# Side-chain replacements in a nanobody against an ABM domain-containing protein

Target, an ABM domain-containing protein from Thermofilaceae: MYAKTFRYRVEPEKLGEVISLVREMDTRMLSYNVAFRKYTLVRENMGEVEFLEVYLFDGWEDWRKLMEHTRGDEKLEHAWREFESVVKGVFSEDDWEVVGYF

Starting nanobody (both chains are numbered sequentially): DVQLVESGGGLVQAGGSLRVSCAASGRTSSIYAMGWFRQAPGKEREFVAAINLRIGATYYADSVKGRFTISRDSAKNTVYLQMNSLKPEDTAVYYCAATERVFPFLSDEEDDYDYWGQGTQVTVSS

A model of the two together, with the target as the first chain:
């Protein structure tokens, strides 16, 4: 099992808009019928809202299939462009191997 | 069209640092993301790092994470690769790449990049 994570910050005033955009993108990705689970985590950090998005999947081939579907999905690309206009700070992407969970 | 020109390559001792640059020219306003690939003698070209020019999002190959930093200038026409703690295995030709295609996530696949520079040699001596 592996994870892909995305970390970024949002002004509190933009929180509702970002949640809506993330939900729209999640809905598009869920429609591709690729096996994955996704968690969107939030916390306050120094007067800003920090997001941690976690995608969990069995193998990297599942992630590659998911990415193949995103290419050419115009609705997903539109939501992504809007998301880019409202996120703050450095957006980071990281790869993980899951070595245990309960 | 878009042209990419790398610079800043050279010879450096192991443990040292070097910064390579990639200047984009032509239709640069259409560039969405830029990145670095490298090819060592006798090996396939491999991904090093990429940056989204809109929000500054970054992605690194595991072999360089913590040692290399990709960044961009304020005009977004030049990207840099700061290489610290260099090892002999970092010896390669470093290629700049760019894409106009919008991806929700940064890509480490060569086929997702539309424009390529001619490369700059980085040699790390032991």
């Amino acid at each position: 099992m592996y994870a892909k994570t995305f970390r970024y910050r949002v002004e509190p005033e933009k929180l509702g808009e970002v949640i809506s955009l993330v939900r729209e993108m999640d809905t598009r990705m869920l429609s591709y019928n690729v096996a994955f689970r996704k968690y969107t985590l939030v916390r306050e950090n120094m007067g800003e809202v920090e997001f941690l998005e976690v995608y969990l999947f069995d193998g990297w081939e599942d992630w590659r299939k998911l990415m193949e579907h995103t290419r050419g999905d115009e609705k997903l690309e539109h939501a992504w462009r809007e998301f880019e206009s409202v996120v703050k700070g450095v957006f980071s992407e990281d790869d993980w191997e899951v070595v245990g969970y309960f | 069209d878009v042209q990419l020109v790398e610079s800043g390559g050279g010879l450096v001792q192991a443990g040292g640092s070097l910064r390579v640059s990639c200047a984009a020219s032509g239709r640069t306003s259409s560039i969405y993301a830029m990145g670095w690939f490298r090819q060592a003698p006798g090996k396939e070209r491999e991904f090093v790092a990429a940056i989204n020019l809109r929000i500054g999002a970054t992605y690194y190959a595991d072999s360089v994470k913590g040692r290399f930093t990709i960044s961009r200038d304020s005009a977004k026409n030049t990207v840099y690769l700061q290489m610290n703690s260099l090892k002999p295995e970092d010896t390669a030709v470093y290629y700049c790449a760019a894409t106009e295609r919008v991806f929700p996530f940064l890509s480490d696949e060569e086929d997702d990049y539309d424009y390529w520079g001619q490369g700059t040699q980085v040699t790390v001596s032991s």

All structures and outcomes here were computed rather than measured, with each predicted complex judged at its binding interface.

## p.Ala57Gly

The replacement p.Ala57Gly gave a slight or larger gain in no measured sense, but it did give a predicted gain over the starting design. In CDR2, Ala57 had rested against target Phe91, whereas glycine made a backbone hydrogen bond with that residue. Removing the methyl group may have let the main chains approach, outweighing the lost contact between binder Pro104 and target Thr70. Gly57 was carried forward.

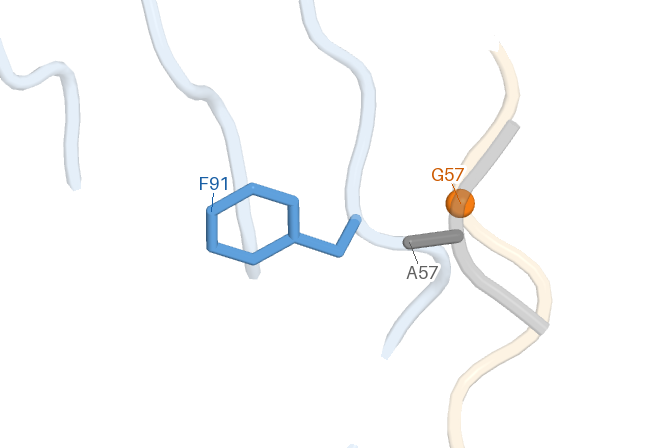
The p.Ala57Gly replacement beside target Phe91, with the old side chain gray, the new one orange and target residues blue. Throughout, dashed lines are the polar contacts of just the one model drawn; the discussion ignores those that don't recur across predictions.

## p.Ile55Leu + p.Phe105Arg

Together, p.Ile55Leu + p.Phe105Arg produced a large predicted loss, with no reliable pose. Ile55 in CDR2 had lain against target Glu84 and Phe91, and Phe105 in CDR3 against target Phe6, Met29, Tyr55, Trp63 and Met67. A charge would probably be costly in that aromatic, methionine-lined patch, although arginine was not tested alone.

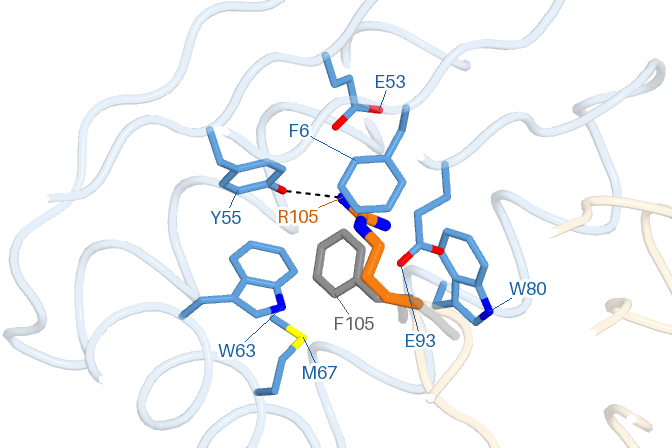
The p.Phe105Arg replacement among target Phe6, Tyr55, Trp63 and Met67.

## p.Gly56Asp + p.Phe105Trp

The pair p.Gly56Asp + p.Phe105Trp came out ahead in the prediction. CDR2 position 56 only grazed target Val90 and Phe91, before and after. Trp105 kept the contacts with target Phe6 and Met67 but gave up those with Met29, Tyr55 and Trp63. A broad indole ring plausibly suits this nonpolar patch, yet the contacts did not explain the gain. Both replacements joined the best design so far.

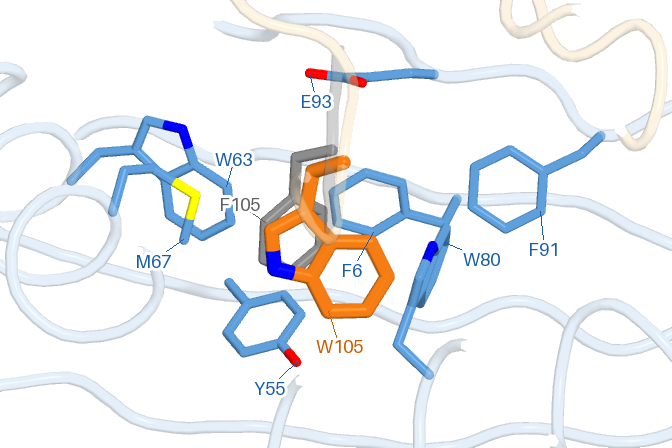
The p.Phe105Trp replacement with target Phe6, Tyr55, Trp63 and Met67.

## p.Ile55Leu

On its own, p.Ile55Leu was predicted to impair binding severely. Leucine still touched target Glu84 and Phe91, and also reached Val87. However, binder Thr58 lost its backbone hydrogen bonds to target Phe91 and Glu93, and binder Leu106 lost its own to Glu93. Moving the side-chain branch apparently disturbed main-chain pairing in this setting, at a cost the extra packing could not repay.

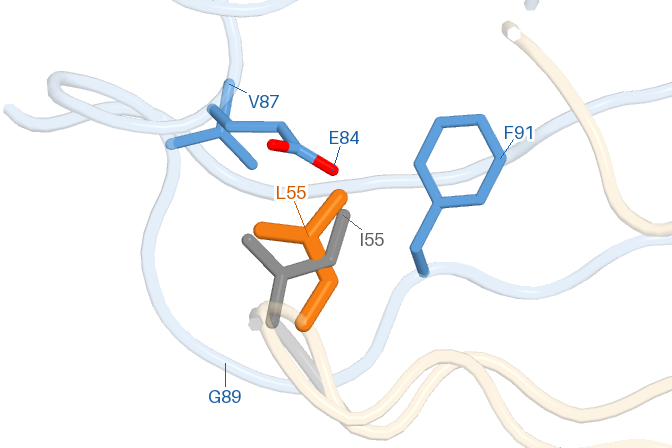
The p.Ile55Leu replacement near target Glu84, Val87 and Phe91.

## p.Ile55Leu + p.Asp112Tyr

With p.Ile55Leu + p.Asp112Tyr, the design fell behind the best design so far in the prediction. Leu55 lay against target Trp80, Glu84 and Val87, having left Phe91. In CDR3, neutral tyrosine could not reproduce the salt bridge between Asp112 and target Arg71, and hardly touched that residue. Binder Asn52 also lost its hydrogen bond to target Glu84. Any of these changes could have contributed.

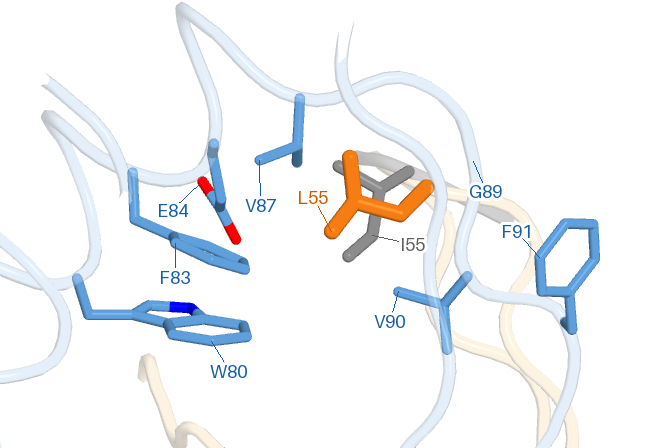
The p.Ile55Leu replacement with target Trp80, Glu84, Val87 and Phe91.

## p.Ile55Leu + p.Gly57Tyr + p.Thr58Ile + p.Pro104Arg

The combination p.Ile55Leu + p.Gly57Tyr + p.Thr58Ile + p.Pro104Arg was a predicted loss. Leu55 added a contact with target Trp80. Tyr57 covered target Phe6, Phe91 and Glu93, where glycine by now only brushed Phe91, but Ile58 lacked the backbone bonds of Thr58.

In CDR3, Pro104 had sat against target Thr70, Leu76 and Trp80. Arginine kept Trp80 and reached Phe6 and Met25, forming a salt bridge with target Glu53 and a hydrogen bond with target Tyr55, while nearing the like charge of Lys38. That repulsion and the lost backbone pairing may have outweighed the new contacts.

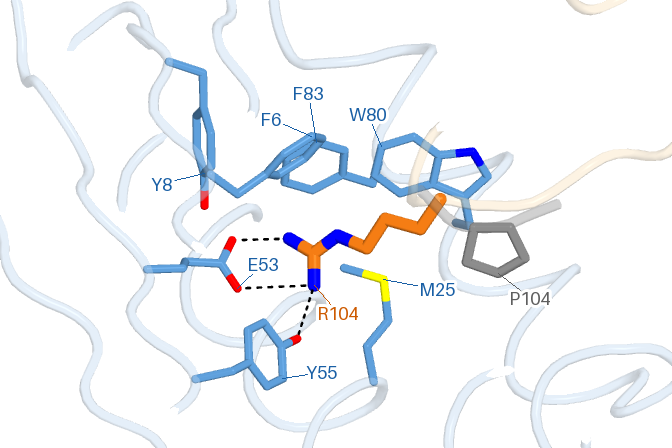
The p.Pro104Arg replacement among target Phe6, Met25, Glu53, Tyr55 and Trp80.

## p.Tyr32Trp + p.Gly57Ile + p.Phe103Leu + p.Ser107Glu

A large predicted loss followed p.Tyr32Trp + p.Gly57Ile + p.Phe103Leu + p.Ser107Glu, and the complex could not be placed with confidence. Tyr32 in CDR1 had hydrogen-bonded to target Trp80 and Glu84. In CDR3, Phe103 had leaned on target Arg71, which Ser107 just skimmed. Branched isoleucine may have strained the backbone at position 57, but no single cause could be isolated.

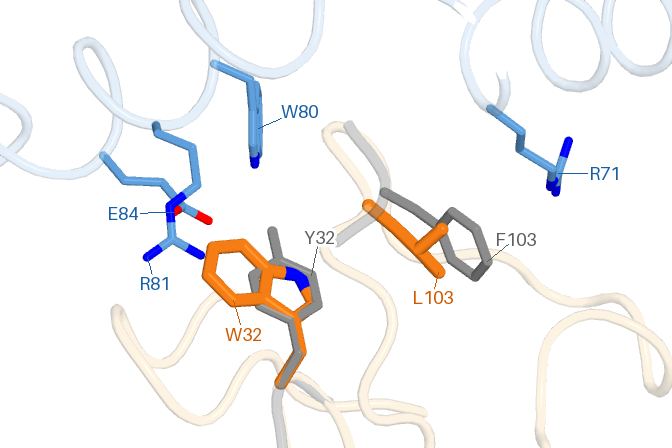
The p.Tyr32Trp and p.Phe103Leu replacements laid onto the earlier pose, near target Arg71, Trp80, Arg81 and Glu84.

## p.Tyr59Arg + p.Leu106Asp + p.Ser107Asp + p.Asp112Pro

The variant p.Tyr59Arg + p.Leu106Asp + p.Ser107Asp + p.Asp112Pro came out far behind in the prediction, without a credible pose. Tyr59 in CDR2 had lain over target Glu93 and Asp95, hydrogen-bonding to Lys4 and Asp95. Besides removing that ring, the changes put an acid at position 106, whose backbone had bonded to acidic target Glu93, and removed the partner of target Arg71. Each was a plausible liability.

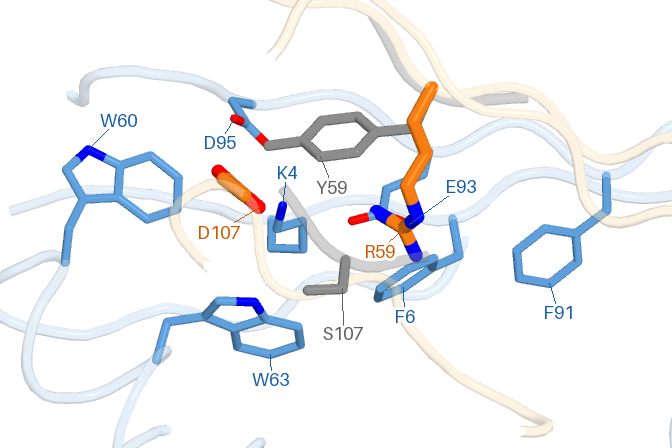
The p.Tyr59Arg and p.Ser107Asp replacements laid onto the earlier pose, with target Lys4, Trp63, Glu93 and Asp95.

## p.Gly57Pro

By itself, p.Gly57Pro was predicted to impair binding greatly, leaving no dependable pose. Glycine had made little contact with target Phe91, so lost packing was an unlikely cause. Proline restricts the backbone and has no amide hydrogen, which probably conflicted with the main-chain pairing next door at binder Thr58.

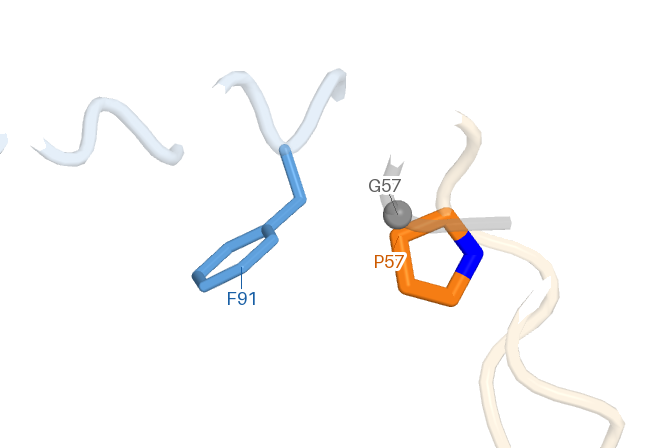
The p.Gly57Pro replacement beside target Phe91.

## p.Asn52Ser + p.Asp56Gly + p.Tyr59Gly + p.Phe103Leu

For p.Asn52Ser + p.Asp56Gly + p.Tyr59Gly + p.Phe103Leu, the predicted loss was large and no convincing pose emerged. Every side chain became smaller. Asn52 in CDR2 had hydrogen-bonded to target Glu84, and Phe103 had touched target Arg71. Glycine at 59 left nothing to meet target Lys4, Glu93 and Asp95. Together these changes may have stripped away too much surface.

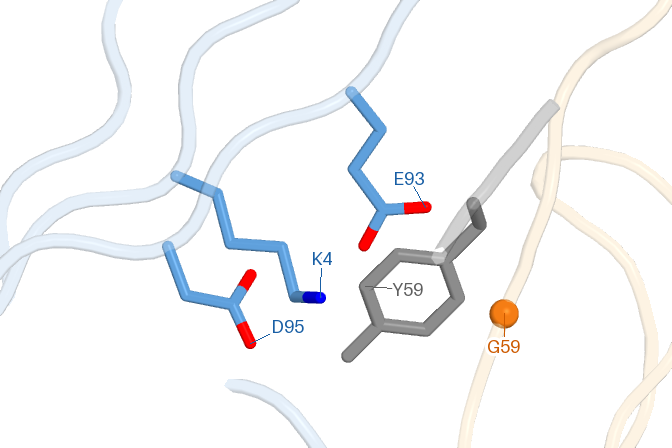
The p.Tyr59Gly replacement opposite target Lys4, Glu93 and Asp95.

## p.Tyr59Phe

The prediction put p.Tyr59Phe behind the best design so far. The ring still rested on target Glu93 and Asp95, but the hydrogen bonds to Lys4 and Asp95 disappeared. Since only the hydroxyl was removed, this suggested that the charged patch rewards a polar tip as well as a flat ring.

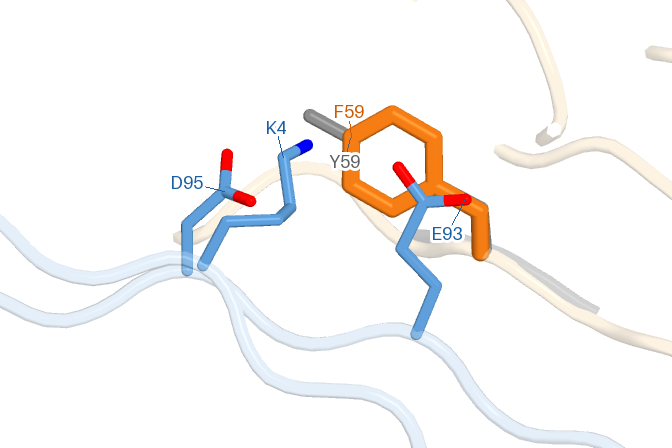
The p.Tyr59Phe replacement with target Lys4, Glu93 and Asp95.

## p.Asn52Asp + p.Arg54Lys

Combining p.Asn52Asp + p.Arg54Lys gave a large predicted loss, and the pose became unreliable. Both CDR2 residues had met target Glu84, Asn52 through a hydrogen bond and Arg54 through packing. Aspartate would exchange a hydrogen-bond donor for a negative charge facing that glutamate. Repulsion was a reasonable explanation, though lysine may have contributed.

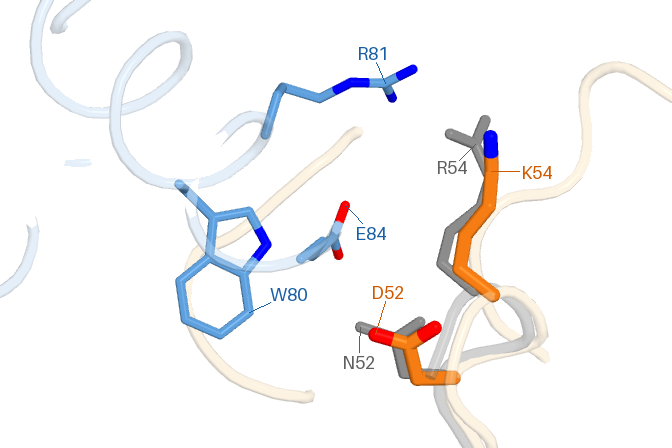
The p.Asn52Asp and p.Arg54Lys replacements laid onto the earlier pose, near target Trp80, Arg81 and Glu84.

## p.Asp112Glu

With p.Asp112Glu, predicted binding was essentially unchanged. The longer acid preserved the salt bridge to target Arg71, suggesting that charge mattered more than reach. Binder Ile55 gained a contact with target Trp80, while binder Arg101 came near the like charge of Arg71. Asp112 was retained.

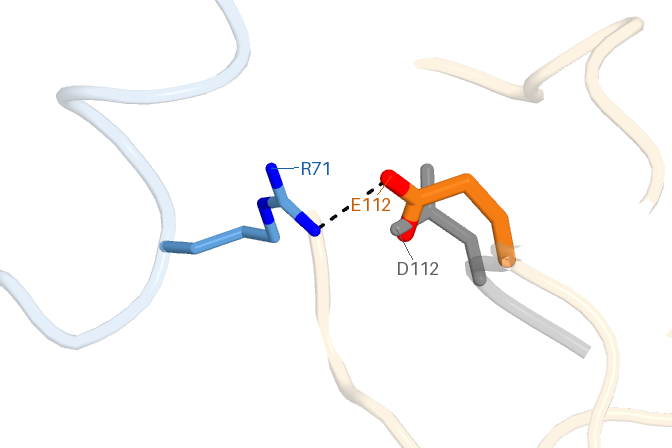
The p.Asp112Glu replacement facing target Arg71.

## p.Tyr59Trp

The replacement p.Tyr59Trp resulted in a predicted loss. Tryptophan touched target Glu93 but made none of tyrosine's hydrogen bonds. Binder Thr58 and Leu106 lost their backbone bonds to Glu93, and framework Lys65 lost its salt bridge to target Asp94. The bulkier ring seemed to unsettle its neighbors as well as lacking the hydroxyl.

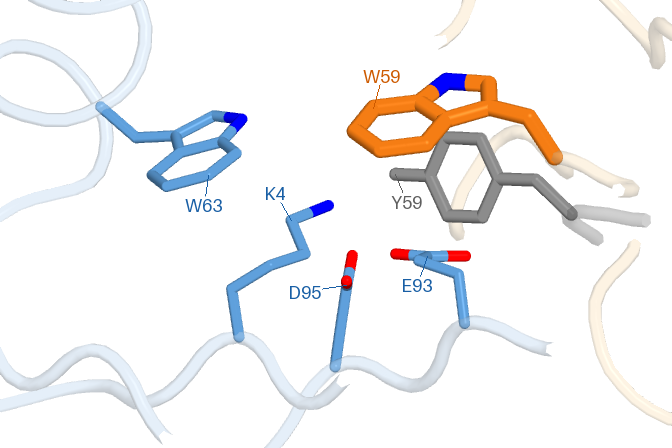
The p.Tyr59Trp replacement near target Lys4, Trp63, Glu93 and Asp95.

## p.Tyr32Asn + p.Asn52Arg + p.Ile55Leu + p.Phe103Leu

The set p.Tyr32Asn + p.Asn52Arg + p.Ile55Leu + p.Phe103Leu was predicted to improve binding. Arg52 traded asparagine's hydrogen bond to target Glu84 for a salt bridge with Glu93 and packing against Trp80 and Phe91. Leu55 added Trp80 to its contacts with Glu84 and Phe91. Asn32 gave up tyrosine's hydrogen bonds and Leu103 left target Arg71, so both only skimmed the target.

The backbone pairing also shifted. Binder Thr58 lost its bonds to target Phe91 and Glu93, while binder Asp56 formed new ones with Gly89 and Phe91. Binder Tyr59 no longer bonded to target Lys4. The new pairing and salt bridge may explain why leucine, costly alone, was tolerated here, although no replacement could be credited separately. All four were carried forward.

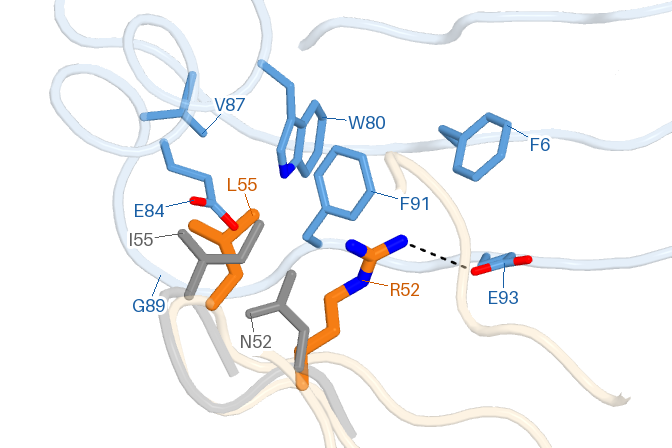
The p.Asn52Arg and p.Ile55Leu replacements with target Trp80, Glu84, Phe91 and Glu93.

## p.Leu55Met + p.Asp56Gly + p.Asp108Leu + p.Asp112Asn

Next, p.Leu55Met + p.Asp56Gly + p.Asp108Leu + p.Asp112Asn came out far behind in the prediction, with no trustworthy pose. Flexible methionine and glycine may have loosened the CDR2 segment that had met target Trp80, Glu84 and Gly89 to Phe91. CDR3 also lost the acids at 108, which had grazed target Arg64, and at 112, which had paired with target Arg71.

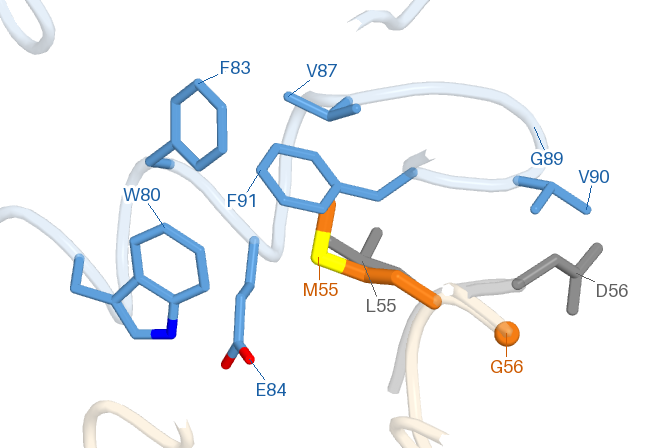
The p.Leu55Met and p.Asp56Gly replacements near target Trp80, Glu84, Gly89, Val90 and Phe91.

## p.Leu106Pro + p.Asp112Pro

The pair p.Leu106Pro + p.Asp112Pro brought a large predicted loss and no well-defined pose. Leu106 had made a backbone hydrogen bond to target Glu93, and Asp112 a salt bridge to target Arg71. Proline offers neither an amide hydrogen nor a charge, and the substitutions may also have distorted CDR3.

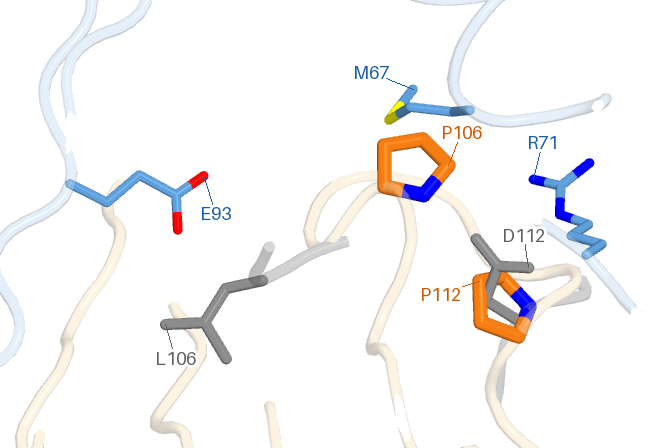
The p.Leu106Pro and p.Asp112Pro replacements laid onto the earlier pose, with target Met67, Arg71 and Glu93.

## The resulting design and the target's preferences

The best design overall carried p.Tyr32Asn + p.Asn52Arg + p.Ile55Leu + p.Gly56Asp + p.Ala57Gly + p.Phe103Leu + p.Phe105Trp. It came out far ahead of the start in the prediction, with a moderately confident interface.

Its sequence: DVQLVESGGGLVQAGGSLRVSCAASGRTSSINAMGWFRQAPGKEREFVAAIRLRLDGTYYADSVKGRFTISRDSAKNTVYLQMNSLKPEDTAVYYCAATERVLPWLSDEEDDYDYWGQGTQVTVSS

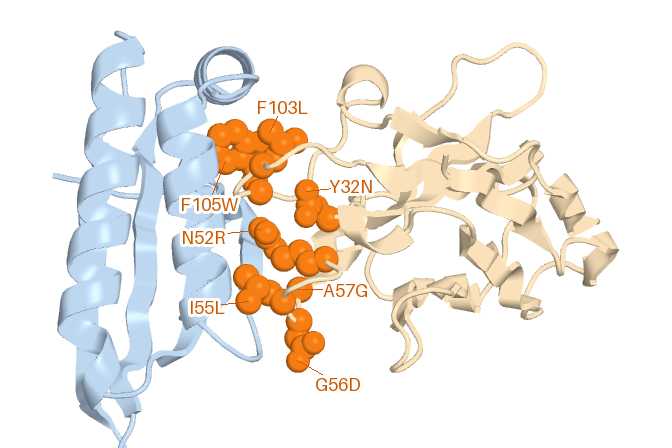
The final complex, with the target pale blue, the binder pale orange and the side chains that differ from the start as orange spheres.

The predictions favored a CDR2 backbone able to pair with the target around Phe91, with glycine at binder position 57. Target Trp80 and Phe91 were covered by Arg52, which also reached Glu93, and by Leu55, which came out ahead only alongside its companion replacements. In CDR3, they favored a large aromatic at 105 against target Phe6, Trp63 and Met67, with nonpolar Val102 and Pro104 on Trp80.

Among the polar contacts, the predictions preferred tyrosine at 59 to phenylalanine or tryptophan beside target Glu93 and Asp95. Either acid served at 112 opposite target Arg71, and binder Glu109 paired with target Arg64. They disfavored proline at 57 and, on the weaker evidence of combined replacements, proline at 106 or 112, an acid at 52, arginine at 105 and removal of the charge at 112.